The target is molybdopterin-guanine dinucleotide biosynthesis protein B from Chloroflexota.

Target sequence: MSDIPCLGFIGRSNSGKTTLLEKLLGELGRRGYRVAVVKHTPQSNVETDFPGKDTRRLWDAGAAHTVLATLDRVVHTRRCATPPTLAEALATVGDVDLILVEGYKRGNFPKIEVVRAARDPYLIPGIVGRIACVTDVPGLACDGPRFDFAALPALADFIEAEVLKGG

Starting minibinder sequence: SREQIEKDAAAVEAHIRWVSEEFGIPLPKLKQKLSRFFAFAEVNEYYDVDDLIEYILNNKIVDKKNRDELFKQGRAIERARQ

In silico complex, binder last:
């Protein structure tokens, strides 16, 4: 693995992982960090944002790889014969301070688990490397500190101390 | 752990059988509809009942109005296999 730290966000479906990651990206960005996000999902038929009508048409016509380069972004879309691994997804990422991984709950990196009472008020069993949780469940025992969903600055402080600066 | 990975896989298989019976989808047909899900499982070895249920809903194998029932049974299957 590269020198760039990875931090996983795991949780049951609809626990609010993506919403939390959106807010966390904003906070870490305000603190001056460049942060990448990798999401790995076993889903097919995922609706994806595919920018550019012309590149979408060429993709639908069978292009193995499209690249759209604009004034301020590059979008890559590549066909995979087999589902990509985490290592393959990570190989496309560079020039950042931190990689946030959504999914890969059993991968070899520290993880923060998101737990919502409305979905399943328990931690996922058998998770190795769980260092904290974000939850609305009163009194939930966690392998490290627990944060509520409103404690975003405190969560960001924890990530700085334990993942970005303590590593 | 490997033990927990095996428990998750067993729960997935049990849930597939329950879905087949509950929604009247012959088991071979349901497994055919899940072929890409299992291709992911072969490569990545990390999956559970939540992954299965999301796949079933996203691919319209079962109507999304049944989301709560699918997850309720998924928790029951997992709990029974602890």
């Amino acid at each position: 693995m590269s020198d760039i730290p990875c931090l996983g966000f795991i949780g049951r479906s609809n626990s609010g992982k993506t919403t939390l990651l959106e807010k966390l990206l904003g906070e870490l960005g305000r603190r001056g960090y460049r942060v990448a996000v990798v999401k790995h999902t076993p889903q097919s038929n995922v609706e994806t944002d595919f920018p550019g009508k012309d590149t979408r048409r060429l993709w639908d016509a069978g292009a193995a790889h499209t690249v759209l380069a604009t004034l301020d972004r590059v979008v890559h879309t590549r066909r995979c014969a087999t589902p990509p691994t985490l290592a393959e997804a990570l190989a496309t990422v560079g020039d950042v301070d931190l990689i946030l991984v959504e999914g890969y709950k059993r991968g070899n990196f520290p993880k923060i688990e998101v737990v919502r009472a409305a979905r399943d008020p328990y931690l996922i069993p058998g998770i190795v490397g769980r260092i904290a949780c974000v939850t609305d469940v009163p009194g939930l025992a966690c392998d490290g500190p627990r944060f509520d969903f409103a404690a975003l600055p405190a969560l960001a402080d924890f990530i700085e101390a334990e993942v970005l600066k303590g590593g | 752990s490997r033990e927990q990975i095996e428990k998750d896989a067993a729960a997935v298989e049990a849930h597939i059988r329950w879905v087949s019976e509950e929604f009247g989808i012959p088991l071979p047909k349901l497994k055919q509809k899940l072929s890409r899900f299992f291709a992911f499982a072969e490569v990545n070895e990390y999956y559970d009942v939540d992954d299965l249920i999301e796949y079933i809903l996203n691919n319209k194998i079962v109507d999304k109005k049944n989301r709560d029932e699918l997850f309720k049974q998924g928790r029951a299957i997992e709990r029974a296999r602890q």

Every structure and binding outcome here comes from prediction, and none has been measured.

## Variant 1

What do Q4D, N44L and Y46V do to the starting design?

Prediction: The modelled interaction is about as strong as before, so the starting design remains the incumbent. The binder's Asp4 only grazes the target, and Val46 gives up the tyrosine's hydrogen bond to the backbone of target Arg106. Binder Leu44 adds packing against target Thr85 and Tyr104, which may offset those losses.

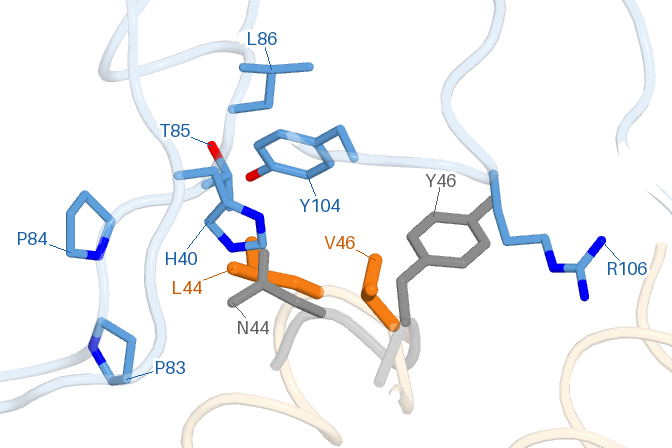
N44L and Y46V, with old side chains in gray, new ones in orange, and target residues including His40, Thr85, Tyr104 and Arg106 in blue. These views use one predicted model apiece and draw its polar contacts as dashes; some don't hold up in repeat predictions, and the text doesn't count them.

## Variant 2

How does the binder respond to E21K, E42R and Y55F?

Prediction: The calculation shows no real preference, and the incumbent stays. Binder positions 21 and 42 make no lasting target contact with either charge. Phe55 still rests against target Gln43 but lacks the tyrosine's hydrogen bonds to Gln43 and Ser44, suggesting that these are dispensable here.

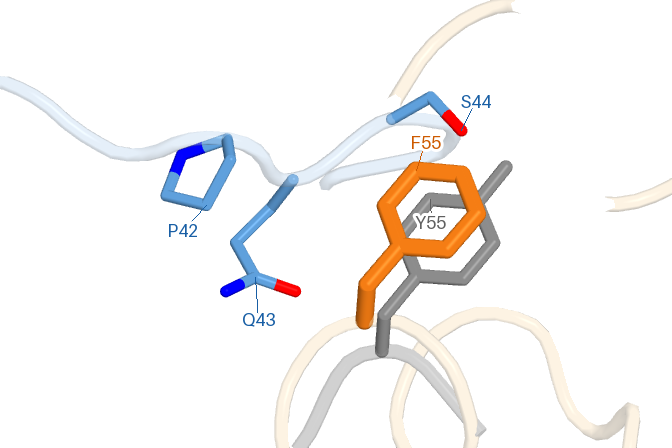
Y55F beside target Pro42, Gln43 and Ser44.

## Variant 3

What comes of reversing one charge in helix 3 with E54K?

Prediction: The modelled interaction gets stronger, and this variant becomes the incumbent. Binder Glu54 hydrogen-bonds to target Ser13, whereas Lys54 only brushes Ser13 and Gln43. The benefit may be indirect, since target Lys105 gains a backbone hydrogen bond and packing from binder Tyr46, plus a salt bridge from binder Glu78.

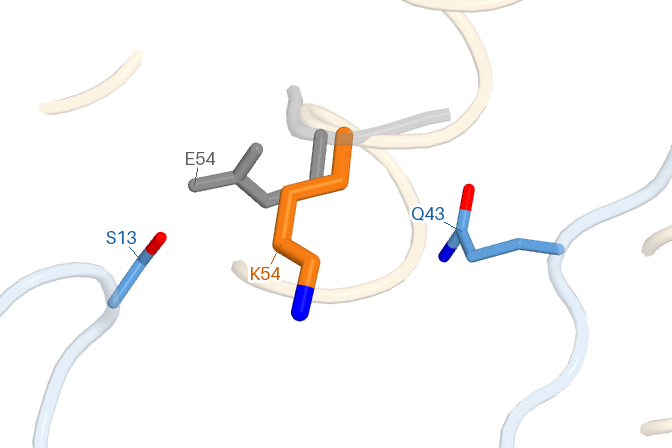
E54K with target Ser13 and Gln43.

## Variant 4

With Lys54 in place, how do A39E and Y55F fare?

Prediction: The pair is heavily disfavored by the calculation, which finds no reliable binding position. In the incumbent, Ala39 on helix 2 sits just within reach of target Pro83. Because Y55F is tolerated in variant 2, suspicion falls on a larger, charged glutamate beside that nonpolar ring, although A39E is not tested alone.

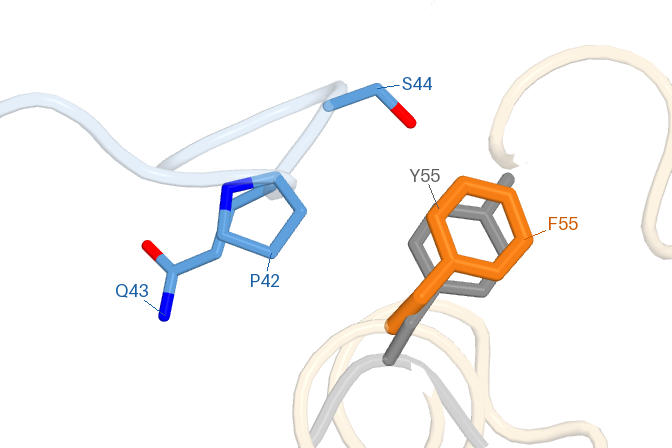
Y55F near target Pro42, Gln43 and Ser44.

## Variant 5

What happens when Y46D puts an acid in the loop after helix 2?

Prediction: The modelled interface deteriorates, and the incumbent keeps Tyr46. Binder Asp46 forms salt bridges with target Lys105 and Arg106, but the tyrosine's packing on Lys105 disappears, as does the hydrogen bond from binder Asn44 to target His40. In this setting, the new charge pairs apparently do not repay the losses.

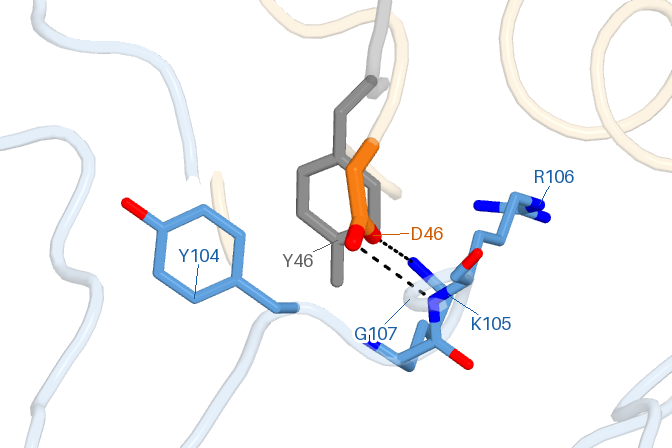
Y46D alongside target Tyr104, Lys105 and Arg106.

## Variant 6

What is the combined effect of D8G, Y55K and R67A?

Prediction: The modelled interaction gets much weaker, with no dependable placement of the binder. The mutations remove Asp8, which pairs with target Arg106, Tyr55, which lies against target Gln43, and Arg67, which skims target Ser13 and Asn14. Glycine could also destabilize helix 1, but the individual effects cannot be separated.

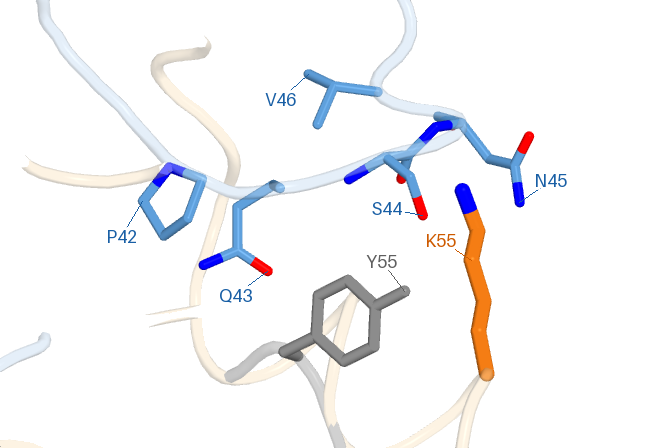
Y55K, with the variant laid onto the incumbent's pose, near target Pro42, Gln43 and Ser44.

## Variant 7

Where do R36H, Y55S and N58T leave the design?

Prediction: The modelled interface holds level, and the mutations are not kept. Binder Ser55 retains the backbone hydrogen bond to target Gln43 and replaces ring packing with another hydrogen bond. Binder Thr58 loses the asparagine's bond to Gln43, while His36 settles against target Ser44, so the exchanges may cancel.

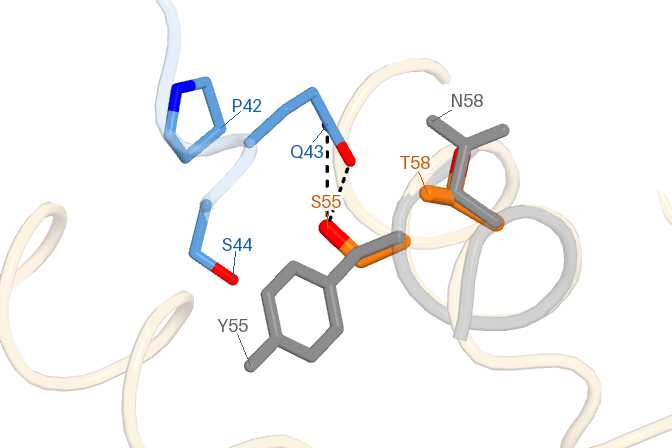
Y55S and N58T with target Pro42, Gln43 and Ser44.

## Variant 8

How do Q4L, R36S and Y46K compare with the incumbent?

Prediction: Neither design is clearly favored by the calculation, so the incumbent stands. Binder Leu4 preserves packing on target Arg106, and Ser36 sheds only a faint contact with target Ser44. Binder Lys46 still meets target Tyr104 and hydrogen-bonds to the backbone of target His40 instead of Lys105. An aromatic ring seems optional at this position.

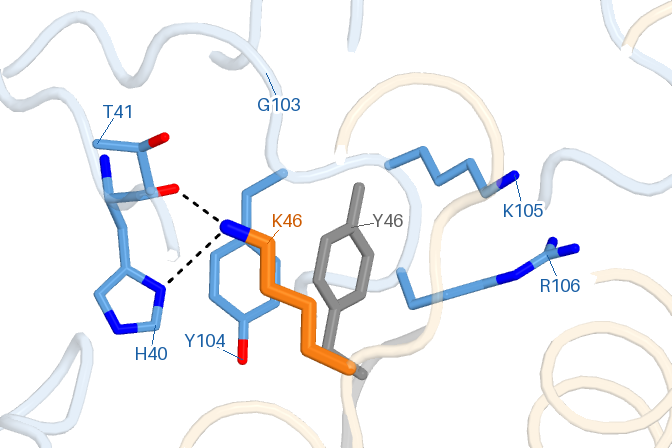
Y46K among target His40, Tyr104, Lys105 and Arg106.

## Variant 9

What does G74R do in helix 4?

Prediction: The modelled interface deteriorates sharply, and no trustworthy pose emerges. Binder Gly74 has no steady contact with the target, so there is no lost bond at that position to blame. A bulky, positive side chain may be hard to accommodate near target Arg12, where binder Arg75 already brings a like charge.

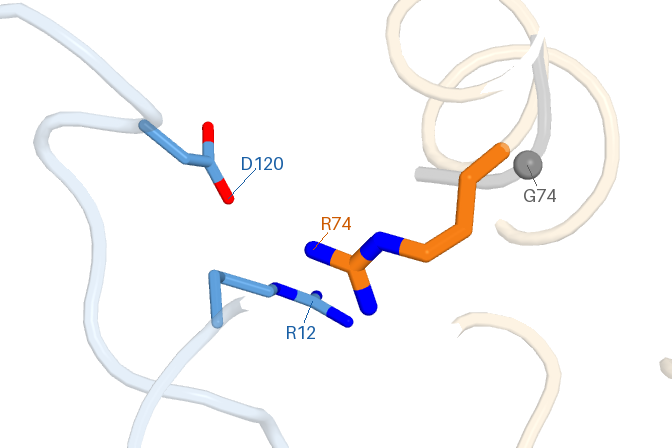
G74R, with the variant overlaid on the incumbent's pose, near target Arg12 and Asp120.

## Variant 10

What follows from D48N together with R79E?

Prediction: The variant is disfavored by the calculation, and its position on the target is uncertain. In the incumbent, Asp48 forms a salt bridge with target Lys105, and Arg79 forms one with target Asp120. Neutralizing the first charge and reversing the second plausibly costs both pairings, despite relieving repulsion from target Arg12.

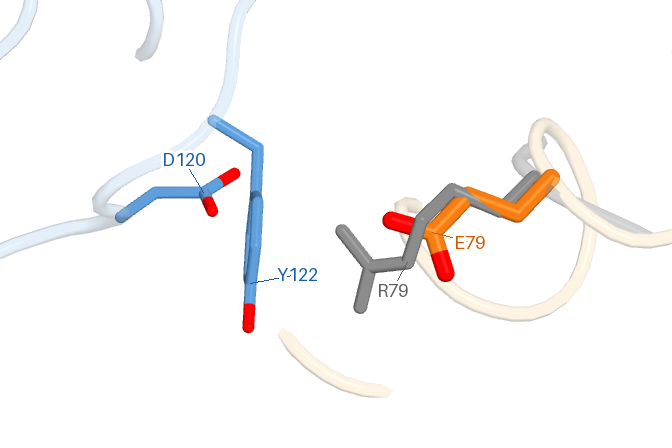
R79E beside target Asp120 and Tyr122.

## Variant 11

What if I53V and Y55A shrink two side chains in helix 3?

Prediction: The modelled interface improves, and both mutations join Lys54 in a new incumbent. Binder position 53 has no steady target contact before or after. Ala55 keeps the backbone hydrogen bond to target Gln43 without the ring's packing, and binder Glu78 gains contact with target Pro125. These contacts do not clearly explain the gain.

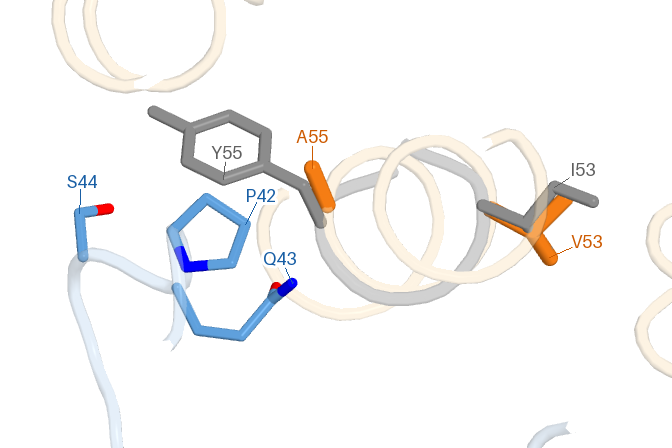
Y55A and I53V with target Pro42, Gln43 and Ser44.

## Variant 12

How does this incumbent take Y46D, K54E and K72E?

Prediction: The modelled interaction gets much stronger, and all three mutations carry forward. Binder Asp46 keeps a hydrogen bond to the backbone of target Tyr104 and adds both a backbone hydrogen bond and a salt bridge with Lys105. The restored Glu54 trades lysine's contact with target Gln43 for a hydrogen bond to Ser13 and packing on Ser13 and Pro42. Binder position 72 stays out of steady contact.

Y46D is disfavored alone in variant 5, and K54E undoes the favored mutation of variant 3. Their value may depend on each other, on Glu72, or on the inherited Val53 and Ala55, so no single mutation can take the credit.

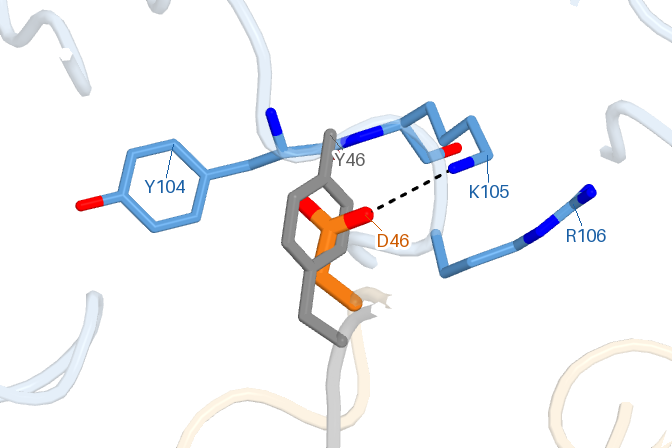
Y46D with target Tyr104, Lys105 and Arg106.

## Variant 13

What results from K31R, F40W and A55Y?

Prediction: This set is strongly disfavored by the calculation. Binder Trp40 picks up target Thr41 and Pro42 but loses the phenylalanine's contact with Tyr104, while binder Asn44 loses its hold on target Thr85, Leu86 and Tyr104. Tyr55 regains hydrogen bonds to target Gln43 and Ser44, and binder position 31 remains uninvolved. The rearrangement along helix 2 is a plausible cause.

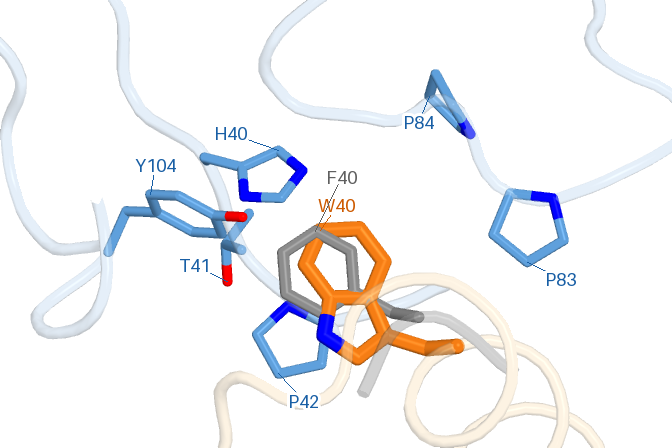
F40W amid target His40, Pro42, Pro83 and Tyr104.

## Variant 14

How do F40W and A55Y behave alongside G74R?

Prediction: The modelled interaction is far weaker than the incumbent's. Unlike glycine, binder Arg74 reaches the target, pairing with Asp120 but also pressing against positively charged Arg12. Binder Tyr55 makes a backbone hydrogen bond to target Gln43. Trp40 again exchanges target Tyr104 for Thr41 and Pro42, and binder Asn44 again loses contacts with target Thr85 and Leu86, hinting at a shared cause.

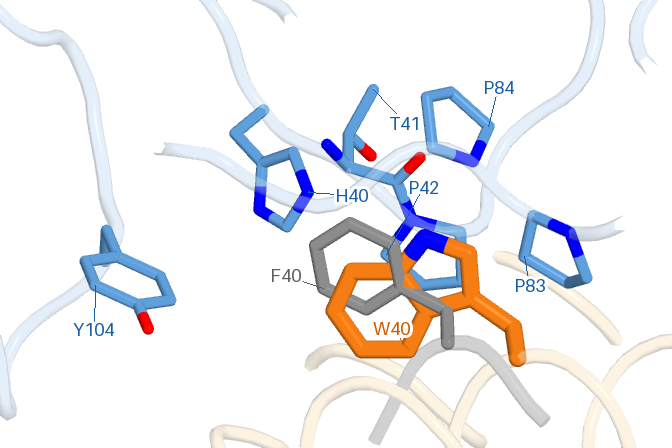
F40W facing target His40, Thr41, Pro42 and Tyr104.

## Variant 15

What do H15F, A55Y and F71D change?

Prediction: The modelled interface deteriorates greatly. Binder Phe71 lies against target Ser13, whereas Asp71 merely grazes target Arg119. Binder Tyr55 recovers the backbone bond to target Gln43, and position 15 makes no lasting contact either way. Elsewhere, binder Phe40 parts from target Tyr104, and Asn44 loses its bond to the backbone of target Pro84. Lost packing at position 71 and added bulk at 55 could both contribute.

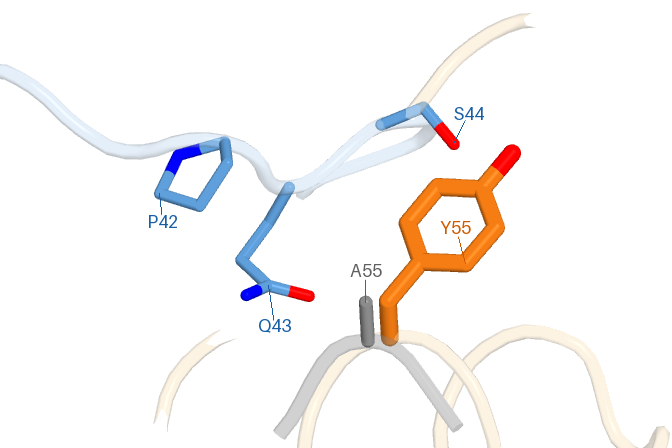
A55Y next to target Pro42, Gln43 and Ser44.

## Variant 16

What does F40W do on its own?

Prediction: The modelled interaction gets much weaker, so the incumbent keeps Phe40. Binder Trp40 retains target His40 and Pro83 and gains Thr41 and Pro42, but loses Tyr104. Binder Asn44 forfeits its hydrogen bonds to the backbone of target Pro84 and Leu86, along with packing on Thr85. The larger ring probably changes how helix 2 sits, which could also account for variants 13 and 14.

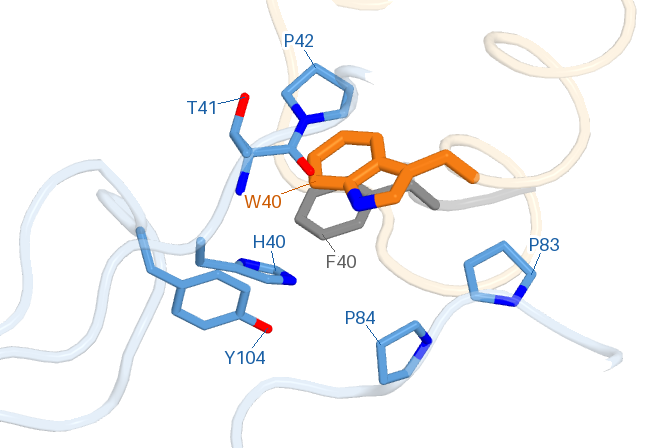
F40W with target His40, Pro83, Pro84 and Tyr104.

## The overall best

Which design does the calculation favor most?

Prediction: Variant 12 leads, with a modelled interaction far stronger than the starting design's and a confidently predicted interface. It carries Y46D, I53V, Y55A and K72E, with position 54 back at its original glutamate.

Final sequence: SREQIEKDAAAVEAHIRWVSEEFGIPLPKLKQKLSRFFAFAEVNEDYDVDDLVEAILNNKIVDKKNRDELFEQGRAIERARQ

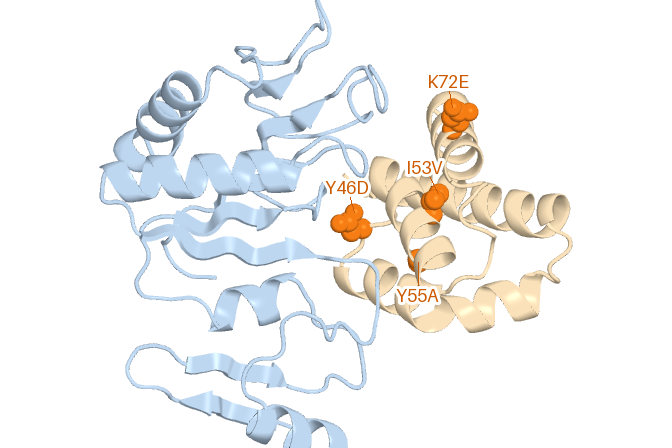
The final complex, with the target in pale blue, the binder in pale orange, and side chains that differ from the start as orange spheres.

## What this target wants from a binder

The predictions favor acidic side chains facing the target's basic loop. In the best design, binder Asp46 and Asp48 pair with target Lys105, and binder Asp8 pairs with target Arg106. Asp46 also bonds to that loop's backbone, but it is favored only in combination with other mutations.

On helix 2, they favor phenylalanine at binder position 40, against target His40, Pro83 and Tyr104. Around it, the best design has a small Ala39 on target Pro83 and a polar Asn44 bonded to the backbone of target Pro84 and Leu86.

On helices 3 and 4, the favored arrangement gathers binder Asp50, Glu54 and aromatic Phe71 around target Ser13, with a small Ala55 that arrives together with Val53. Binder Glu78 and Arg79 supply opposite charges for target Arg12 and Asp120, respectively.

The clearest mutations to avoid are F40W and G74R, each strongly disfavored by the calculation on its own. A39E, D8G, Y55K, R67A, F71D, D48N and R79E also merit caution, though they appear only in disfavored combinations. Extra salt bridges do not guarantee a stronger modelled interaction, and a mutation is worth reassessing when the rest of the binder changes.